User: The target is the putative pre-16S rRNA nuclease from Mycoplasma pneumoniae.

Target sequence: MQYILGIDFGLKRIGTALVNTIDRFPSPFRVFAVQNNLQQAVNTLFKDLKQAGYELVQIVIGFPHFHYQSSIQVSIHKFVELIKTRFNVPVTLIDESGTTSEVKANLQELGLKNRTFKKAKDTLAATLILERFLNQQKPN

Starting minibinder sequence: MNVSLDTLMMVFFTVVAREYLETEDPEEKEELKRLFEKQFRKYRRRLSRRVRRLVQRLYDRVFR

Folding the sequences together gives this model.
């Protein structure tokens, strides 16, 4: 079973989601803490996917608003290179402007406590990145 | 961008079920189970047949 990995990159946390190429219905996977060690976070992501038996054919990474000289811009370029090196599959970048406020608003009414809310928020963002990618591939 | 109800609720149920499995406190586990059940009852008729089946299977696997 082949999968596409969606990633919502952040300086402190990396949200992820998966979709298999047959069902094409994205679902949350996990959130990874960066803890000032981006290489370690990428290694942990790779290890968890291998242990769960997910075979990837593509990775999609969401970019929050491009800022050429911000610290997030530098970190995301390093992250993309680490991902390309570790996974050796095609990587696509998608602009995800506007998703954060919609995600928060939709989740606030569901009764989640702080820790669970953060996990839902980060994985929902990654799930939406995958949905956007899949919709861009459809003709019409 | 609008979030479909199906996508929102699948993420919600998946995260709640995962937290239930990872939490050791019996009171927190019971609260998570009740929250899952409450929201499934509340949104059941607005979810697609596909998502209703997936959520039911998730519930049966985790809480029963």
């Amino acid at each position: 079973m082949q999968y596409i990995l969606g990633i919502d990159f952040g300086l402190k946390r990396i949200g992820t989601a998966l979709v298999n190429t047959i069902d094409r219905f994205p679902s949350p996977f996990r959130v990874f803490a960066v803890q000032n060690n981006l290489q370690q976070a990428v290694n942990t992501l790779f290890k968890d996917l291998k242990q769960a038996g997910y075979e990837l054919v593509q990775i999609v990474i969401g970019f929050p608003h491009f800022h050429y000289q911000s610290s997030i811009q530098v970190s995301i370029h390093k992250f993309v290179e680490l991902i390309k090196t570790r996974f050796n599959v095609p990587v696509t970048l998608i602009d995800e402007s506007g998703t954060t406020s919609e995600v928060k608003a939709n989740l606030q009414e569901l009764g989640l406590k702080n820790r669970t809310f953060k996990k839902a928020k980060d994985t929902l963002a990654a799930t939406l990145i995958l949905e956007r990618f899949l919709n861009q591939q459809k003709p019409n | 961008m609008n979030v479909s109800l199906d996508t929102l609720m699948m993420v919600f149920f998946t995260v709640v079920a995962r937290e239930y499995l990872e939490t050791e406190d019996p009171e927190e586990k019971e609260e998570l189970k009740r929250l899952f059940e409450k929201q499934f009852r509340k949104y059941r008729r607005r979810l697609s047949r596909r998502v209703r089946r997936l959520v039911q299977r998730l519930y049966d696997r985790v809480f029963r």

All structures and changes in binding here are computed, not measured.

What does F12Q, in the binder's first helix, do?

Reply: It is predicted to be very harmful, so the starting design remains the baseline. F12 rests against the target's L110 and L112, while the mutant cannot be placed reliably on the target. A polar amide is probably a poor substitute for an aromatic ring against these leucines.

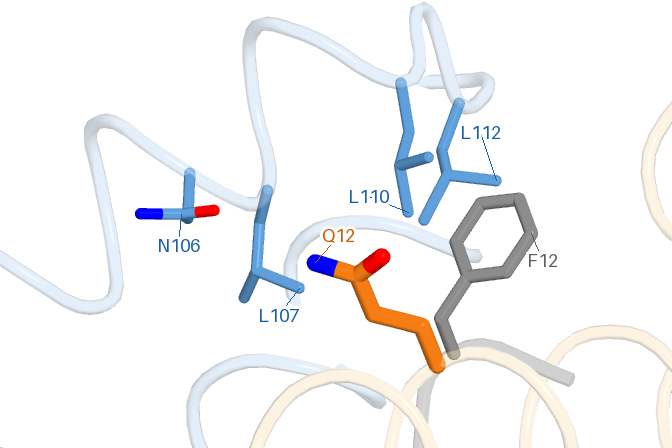
F12Q near target N106, L107, L110 and L112, with the old side chain gray, the new one orange and target residues blue. In every panel, a dashed line is a polar contact in that particular model; the description keeps to bonds found in a majority of the models.

User: What about L54Q, in the third helix?

Reply: This mutation is predicted to be harmless, with no gain to carry forward. L54 lies against target F25, which glutamine only grazes, and binder M1 loses its contacts with target E102 and R132. These interactions seem dispensable.

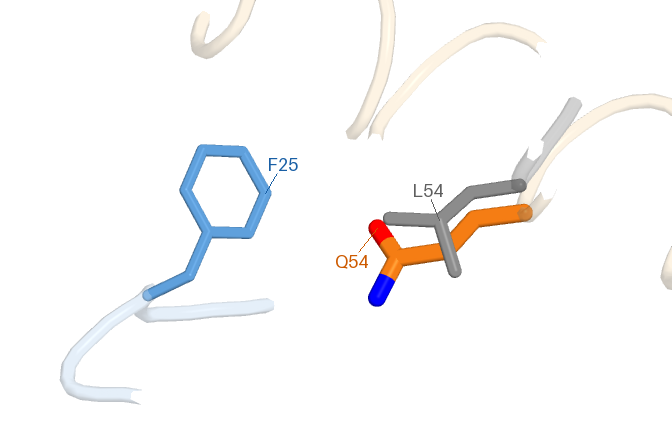
L54Q beside target F25.

User: And L8Q together with L35I?

Reply: The pair is predicted to be very harmful and is dropped. In the baseline, L8 nestles against target N106, L107 and L110, and L35, in the second helix, meets target G111. The variant's position on the target is uncertain. Putting a polar group against leucines is a plausible cause, but this step cannot separate the mutations.

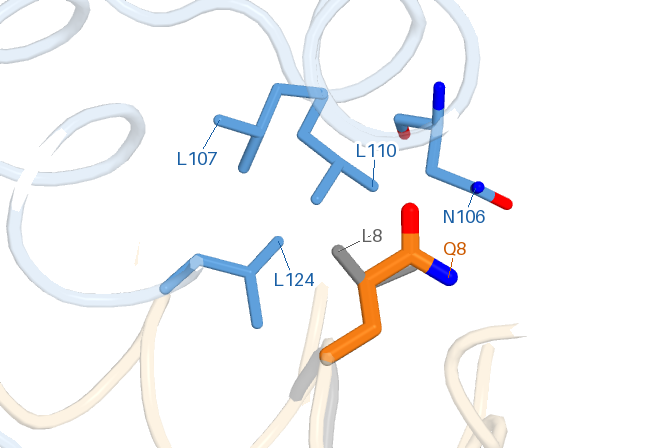
L8Q, with the variant laid onto the earlier pose, near target N106, L107, L110 and L124.

User: How does R18Q, in the first helix, fare?

Reply: It is predicted to be helpful and becomes the baseline. R18 hydrogen-bonds to the backbone of target F29, whereas Q18 only brushes target P28, F29 and K119, and binder M1 loses contact with target R132. The contacts don't explain the gain, though removing a positive charge near the target's K119 may ease repulsion.

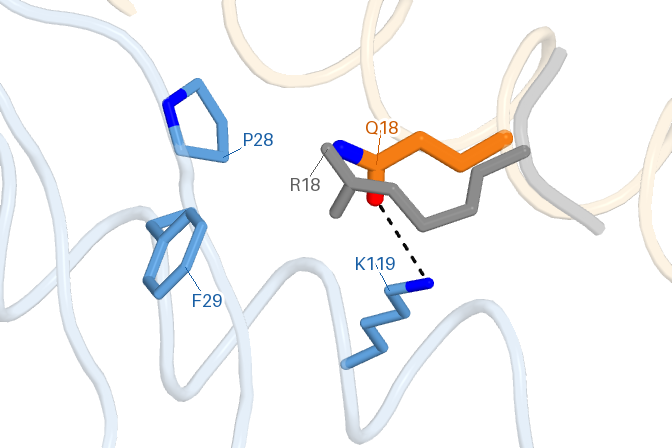
R18Q with target P28, F29 and K119.

User: What happens with M1S and V3I, in the N-terminal loop?

Reply: Together they are predicted to be helpful, and both enter the baseline. M1 has no stable contact by now, and S1 just skims target E102. V3 leans on target L128, while I3 also reaches E102, V103 and L124 and forms a backbone hydrogen bond to E102. Binder E19 loses some packing against target R115. Fuller coverage of a hydrophobic patch could explain the gain, although neither mutation is tested alone.

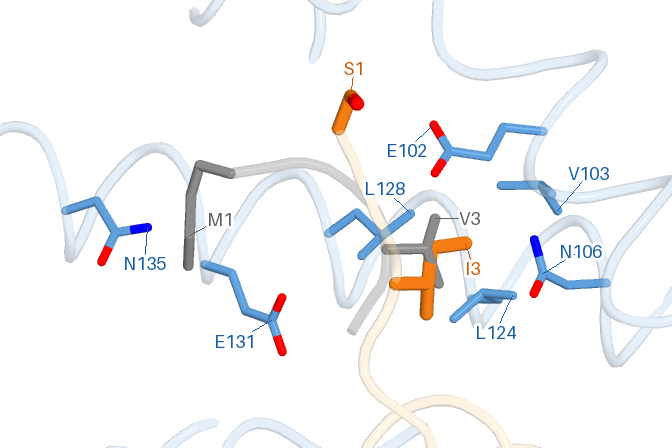
V3I and M1S with target E102, V103, N106, L124, L128, E131 and N135.

User: Next is I3M with M10I.

Reply: The combination is predicted to be harmless, and the baseline stands. M3 keeps target V103 and L128 but gives up E102 and L124. Position 10 moves from target F25 to P26 and E131. As the pose shifts, binder T7 switches its hydrogen bond from target E131 to N135, V11 trades target P28 and T127 for L128, and F12 picks up target L107. Gains and losses apparently cancel.

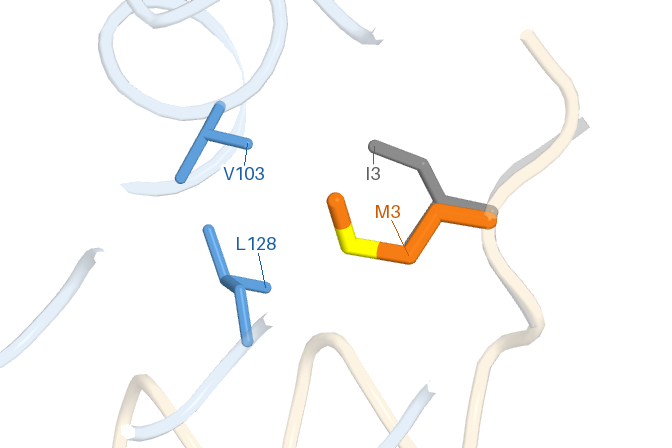
I3M near target V103 and L128, with the old binder laid onto the new pose.

User: What does E28D do in the second helix?

Reply: The prediction is that it is harmless, and it is not adopted. E28 forms a salt bridge with target R115, while the shorter aspartate finds no lasting partner. Binder E19 gains contact with target T116. This particular bridge looks optional.

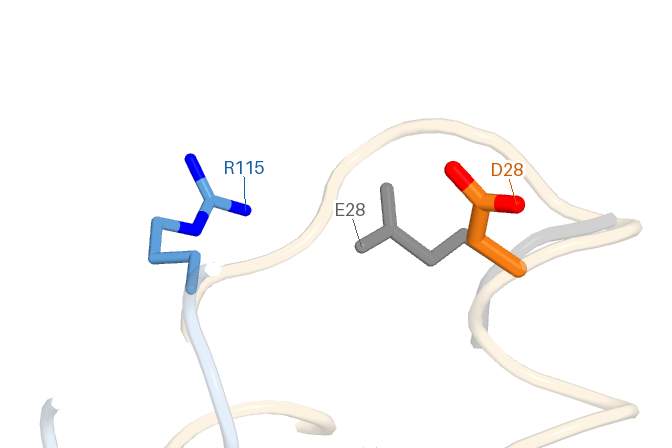
E28D beside target R115.

User: And V11E with R50Q?

Reply: That step is predicted to be very harmful, so it is discarded. V11, in the first helix, sits against target P28, L124 and T127. Glutamate keeps L124 and hydrogen-bonds to T127 but loses P28. In the third helix, R50 lies against target F25, while Q50 hardly reaches F25 or D23. Burying a charge at position 11 is probably costly, though the weakened F25 contact may contribute.

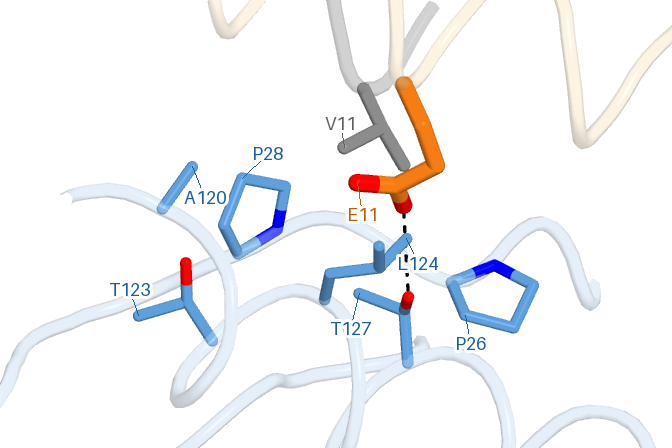
V11E among target P26, P28, A120, T123, L124 and T127.

User: How about V11R with E19D?

Reply: These are predicted to be harmful, and neither is kept. R11 leaves target P28 and T127, lies along V103, L124 and L128, and forms a salt bridge with E131. Position 19 exchanges its bridge to target R115 for one to K119, plus a hydrogen bond to T116. The pose shifts, giving binder F12, T14 and V15 new contacts, but I3 loses target V103, L124 and L128. The arginine may be displacing I3 from its patch.

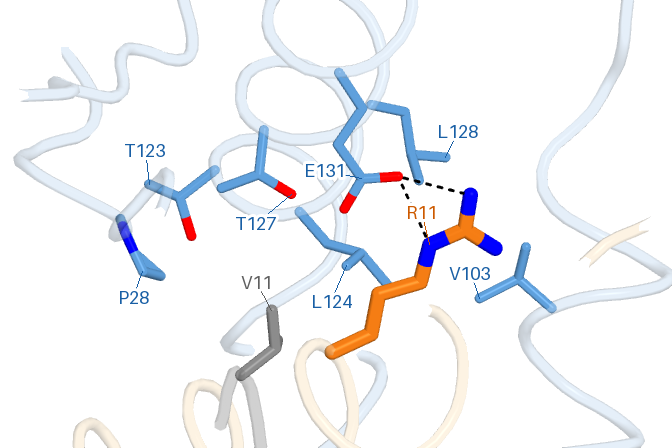
V11R with target P28, V103, T123, L124, T127, L128 and E131.

User: What of L32A and Q39L, both in the second helix?

Reply: The predicted effect is very harmful, and the baseline is unchanged. Position 32 has no persistent target contact either way. Q39 hydrogen-bonds to the backbone of target L110, which a leucine side chain cannot do. Binder I3 also loses target L124, and Q18 loses a hydrogen bond to the F29 backbone that it makes in the baseline. The missing Q39 bond may matter, but L32A could also loosen the binder's own fold.

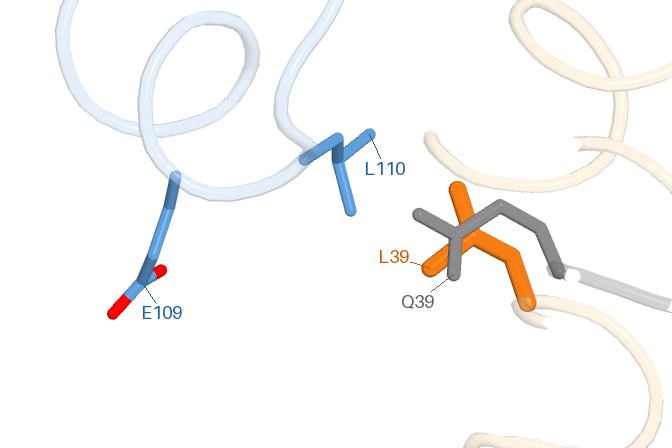
Q39L near target E109 and L110.

User: What comes of N2H with E31D?

Reply: The pair is predicted to be helpful and gives a new baseline. N2, in the N-terminal loop, has a backbone hydrogen bond to target E102, and E31, in the second helix, has a salt bridge with target K113. Both fade to glancing contacts, while binder E19 regains packing against target R115. These changes offer no clear explanation, and neither mutation can be credited individually.

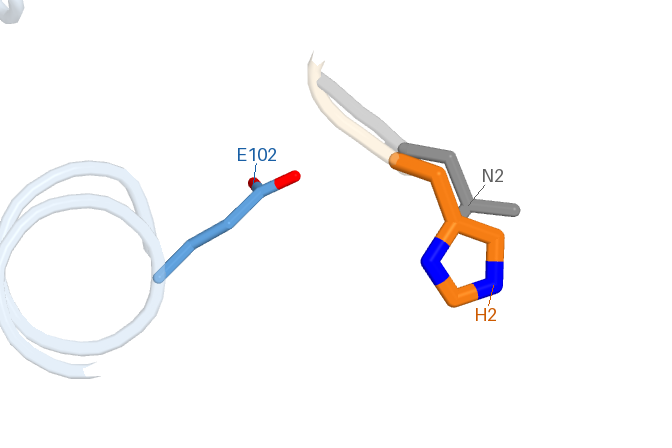
N2H beside target E102.

User: And K38R, also in the second helix?

Reply: K38R is predicted to be harmless and is left out. Neither residue engages the target consistently, although binder E19 loses its packing against target R115. Keeping the same charge away from the interface plausibly changes little.

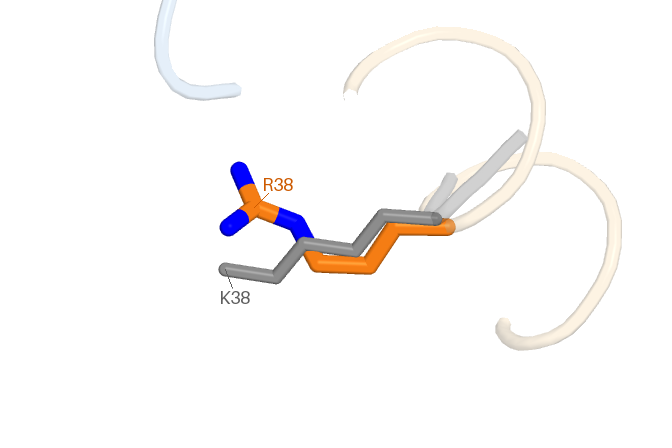
K38R, with no target residue close enough to be drawn.

User: What does E28R do?

Reply: It is predicted to be harmful, so E28 stays. The salt bridge with target R115 gives way to neighboring positive charges, though R28 hydrogen-bonds to target T116. Contacts along the first helix rearrange too: binder V11 loses target P28, V15 and Q18 lose contacts with K119, and F12, V15 and E19 gain others. Since E28D loses the bridge without a predicted penalty, repulsion is the likelier cause.

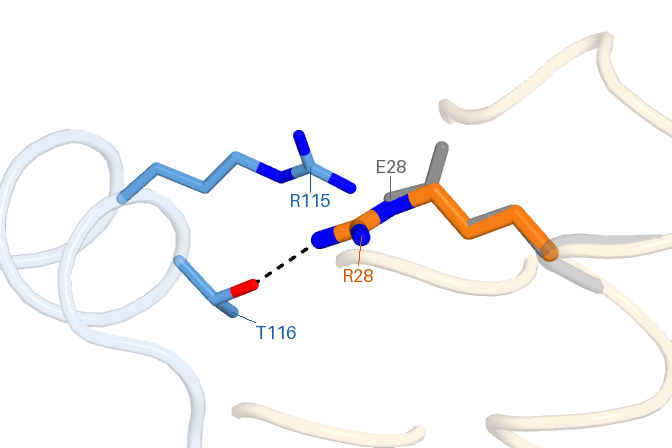
E28R near target R115 and T116, with the old binder laid onto the new pose.

User: How do L32Q and Q39M fare?

Reply: They are predicted to be very harmful and are set aside. Position 32 only grazes target T116, before and after. M39 rests on target L110 but cannot make glutamine's hydrogen bond to its backbone, and binder L35 loses target G111. As with Q39L, a nonpolar replacement accompanies a large loss, but L32 changes both times, so the cause remains ambiguous.

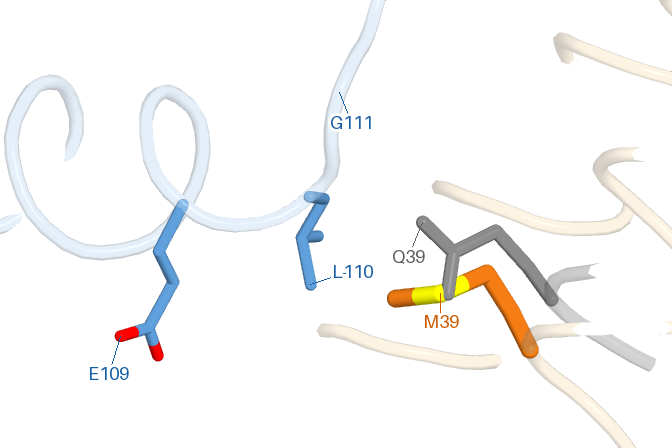
Q39M with target E109, L110 and G111.

User: What about L8A by itself?

Reply: This is predicted to be very harmful, and L8 is retained. Alanine loses the leucine's contacts with target N106, L107 and L110, and binder E19 loses packing against target R115. A lone methyl group probably leaves a gap against that target helix.

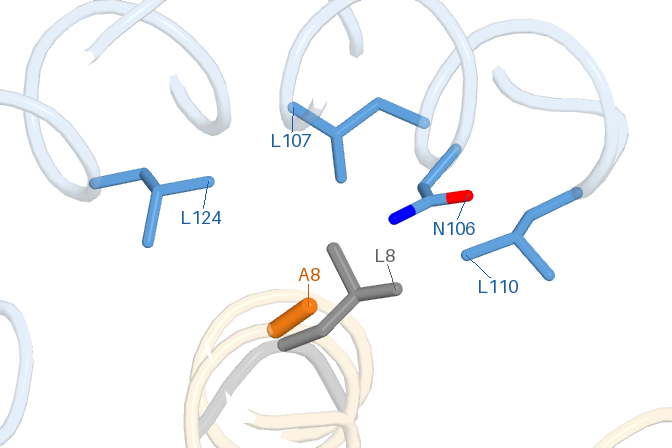
L8A near target N106, L107, L110 and L124.

User: And I3V with R50M?

Reply: The step is predicted to be harmful, leaving the baseline as it is. I3 covers target E102, V103, N106, L124 and L128, whereas valine reaches only L128. M50 lies against target F25 much as R50 does. The smaller contact at position 3 is the likelier cause, in keeping with the earlier gain involving V3I, but R50M is not ruled out.

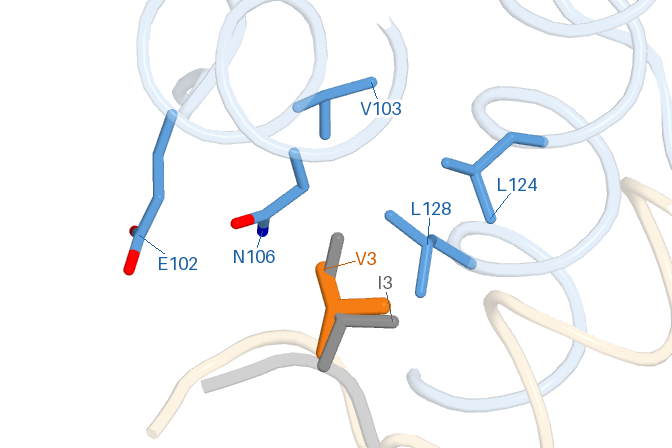
I3V with target E102, V103, N106, L124 and L128.

User: What happens with L8V and L54A?

Reply: Together they are predicted to be harmless, and neither is carried forward. V8 keeps target N106 but loses L107 and L110, and A54 no longer reaches target F25. At target K119, binder E19 gains a salt bridge while Q18 loses its hold. Compared with alanine, valine may fill just enough space at position 8. The tolerance at position 54 agrees with L54Q.

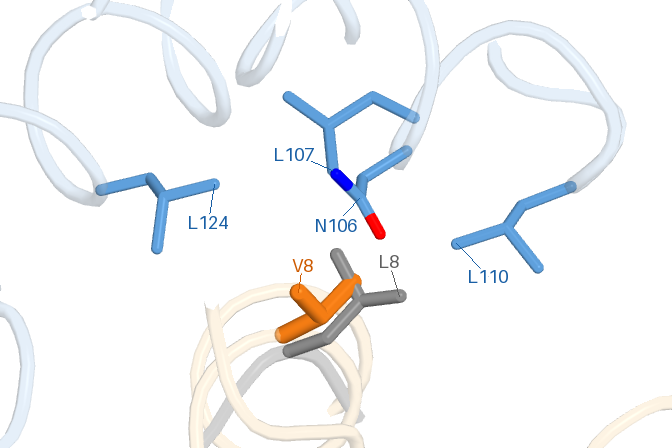
L8V near target N106, L107, L110 and L124.

User: How about V11E with L35Y?

Reply: This pair is predicted to be very harmful and is rejected. The baseline has V11 against target P28, L124 and T127, and L35 against target G111 and L112, but no dependable binding arrangement emerges for the variant. Both steps containing V11E suggest that charge suits this site poorly, although a bulky tyrosine could also crowd the target's loop.

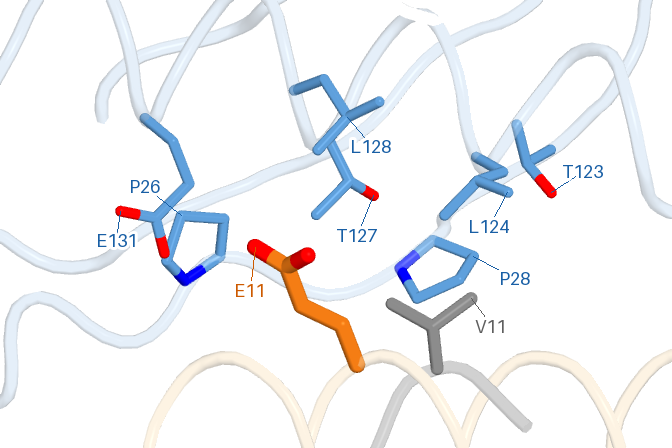
V11E among target P26, P28, T123, L124, T127, L128 and E131.

User: And V15I, in the first helix?

Reply: It is predicted to be harmless, so the baseline holds. V15 touches target K119 and A120, and isoleucine adds P28 and T123. Meanwhile, binder Q18 and E19 lose packing against target K119 and R115, respectively, which may offset the extra contact.

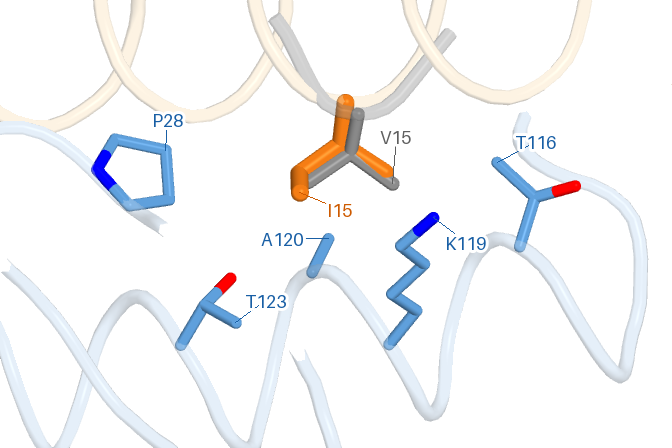
V15I with target P28, T116, K119, A120 and T123.

User: Which design is best overall?

Reply: The best carries M1S, N2H, V3I, R18Q and E31D. It is predicted to bind far better than the starting design, with a confidently modelled interface.

Final sequence: SHISLDTLMMVFFTVVAQEYLETEDPEEKEDLKRLFEKQFRKYRRRLSRRVRRLVQRLYDRVFR

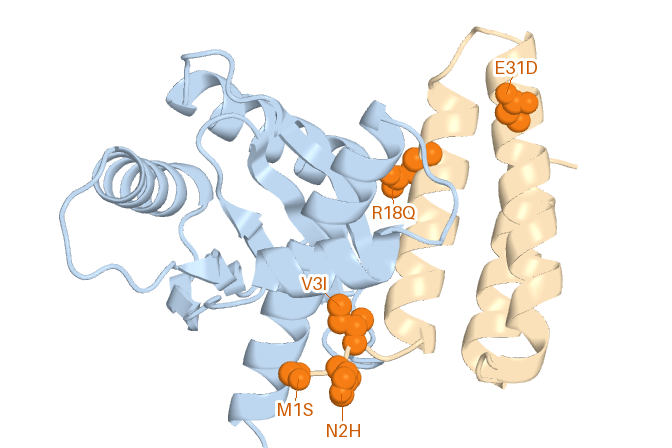
The whole final complex, with the target pale blue, the binder pale orange and side chains that differ from the start as orange spheres.

User: What does this target want from a binder?

Reply: The predictions favor a hydrophobic center supplied by the binder's first helix and the loop before it. The clearest evidence supports F12 against target L110 and L112, and a side chain larger than alanine at position 8, where leucine or valine serves. Paired mutations also favor isoleucine over valine at position 3, facing target V103, L124 and L128, and uncharged V11 against target P28, L124 and T127.

Around that center, the predictions favor glutamine over arginine at position 18, near target F29 and K119, and an acidic residue over arginine at position 28, facing target R115. They support keeping L32 and Q39 together, with Q39 hydrogen-bonding to the target's L110 backbone. L35 also looks safer kept, though it is never changed alone. Positions 15, 38 and 54 tolerate the substitutions tried.

The changes to avoid, on these predictions, are a polar residue at 12, alanine and probably glutamine at 8, charge at 11, and positive charge facing target R115. Extra contacts or salt bridges alone do not guarantee better predicted binding.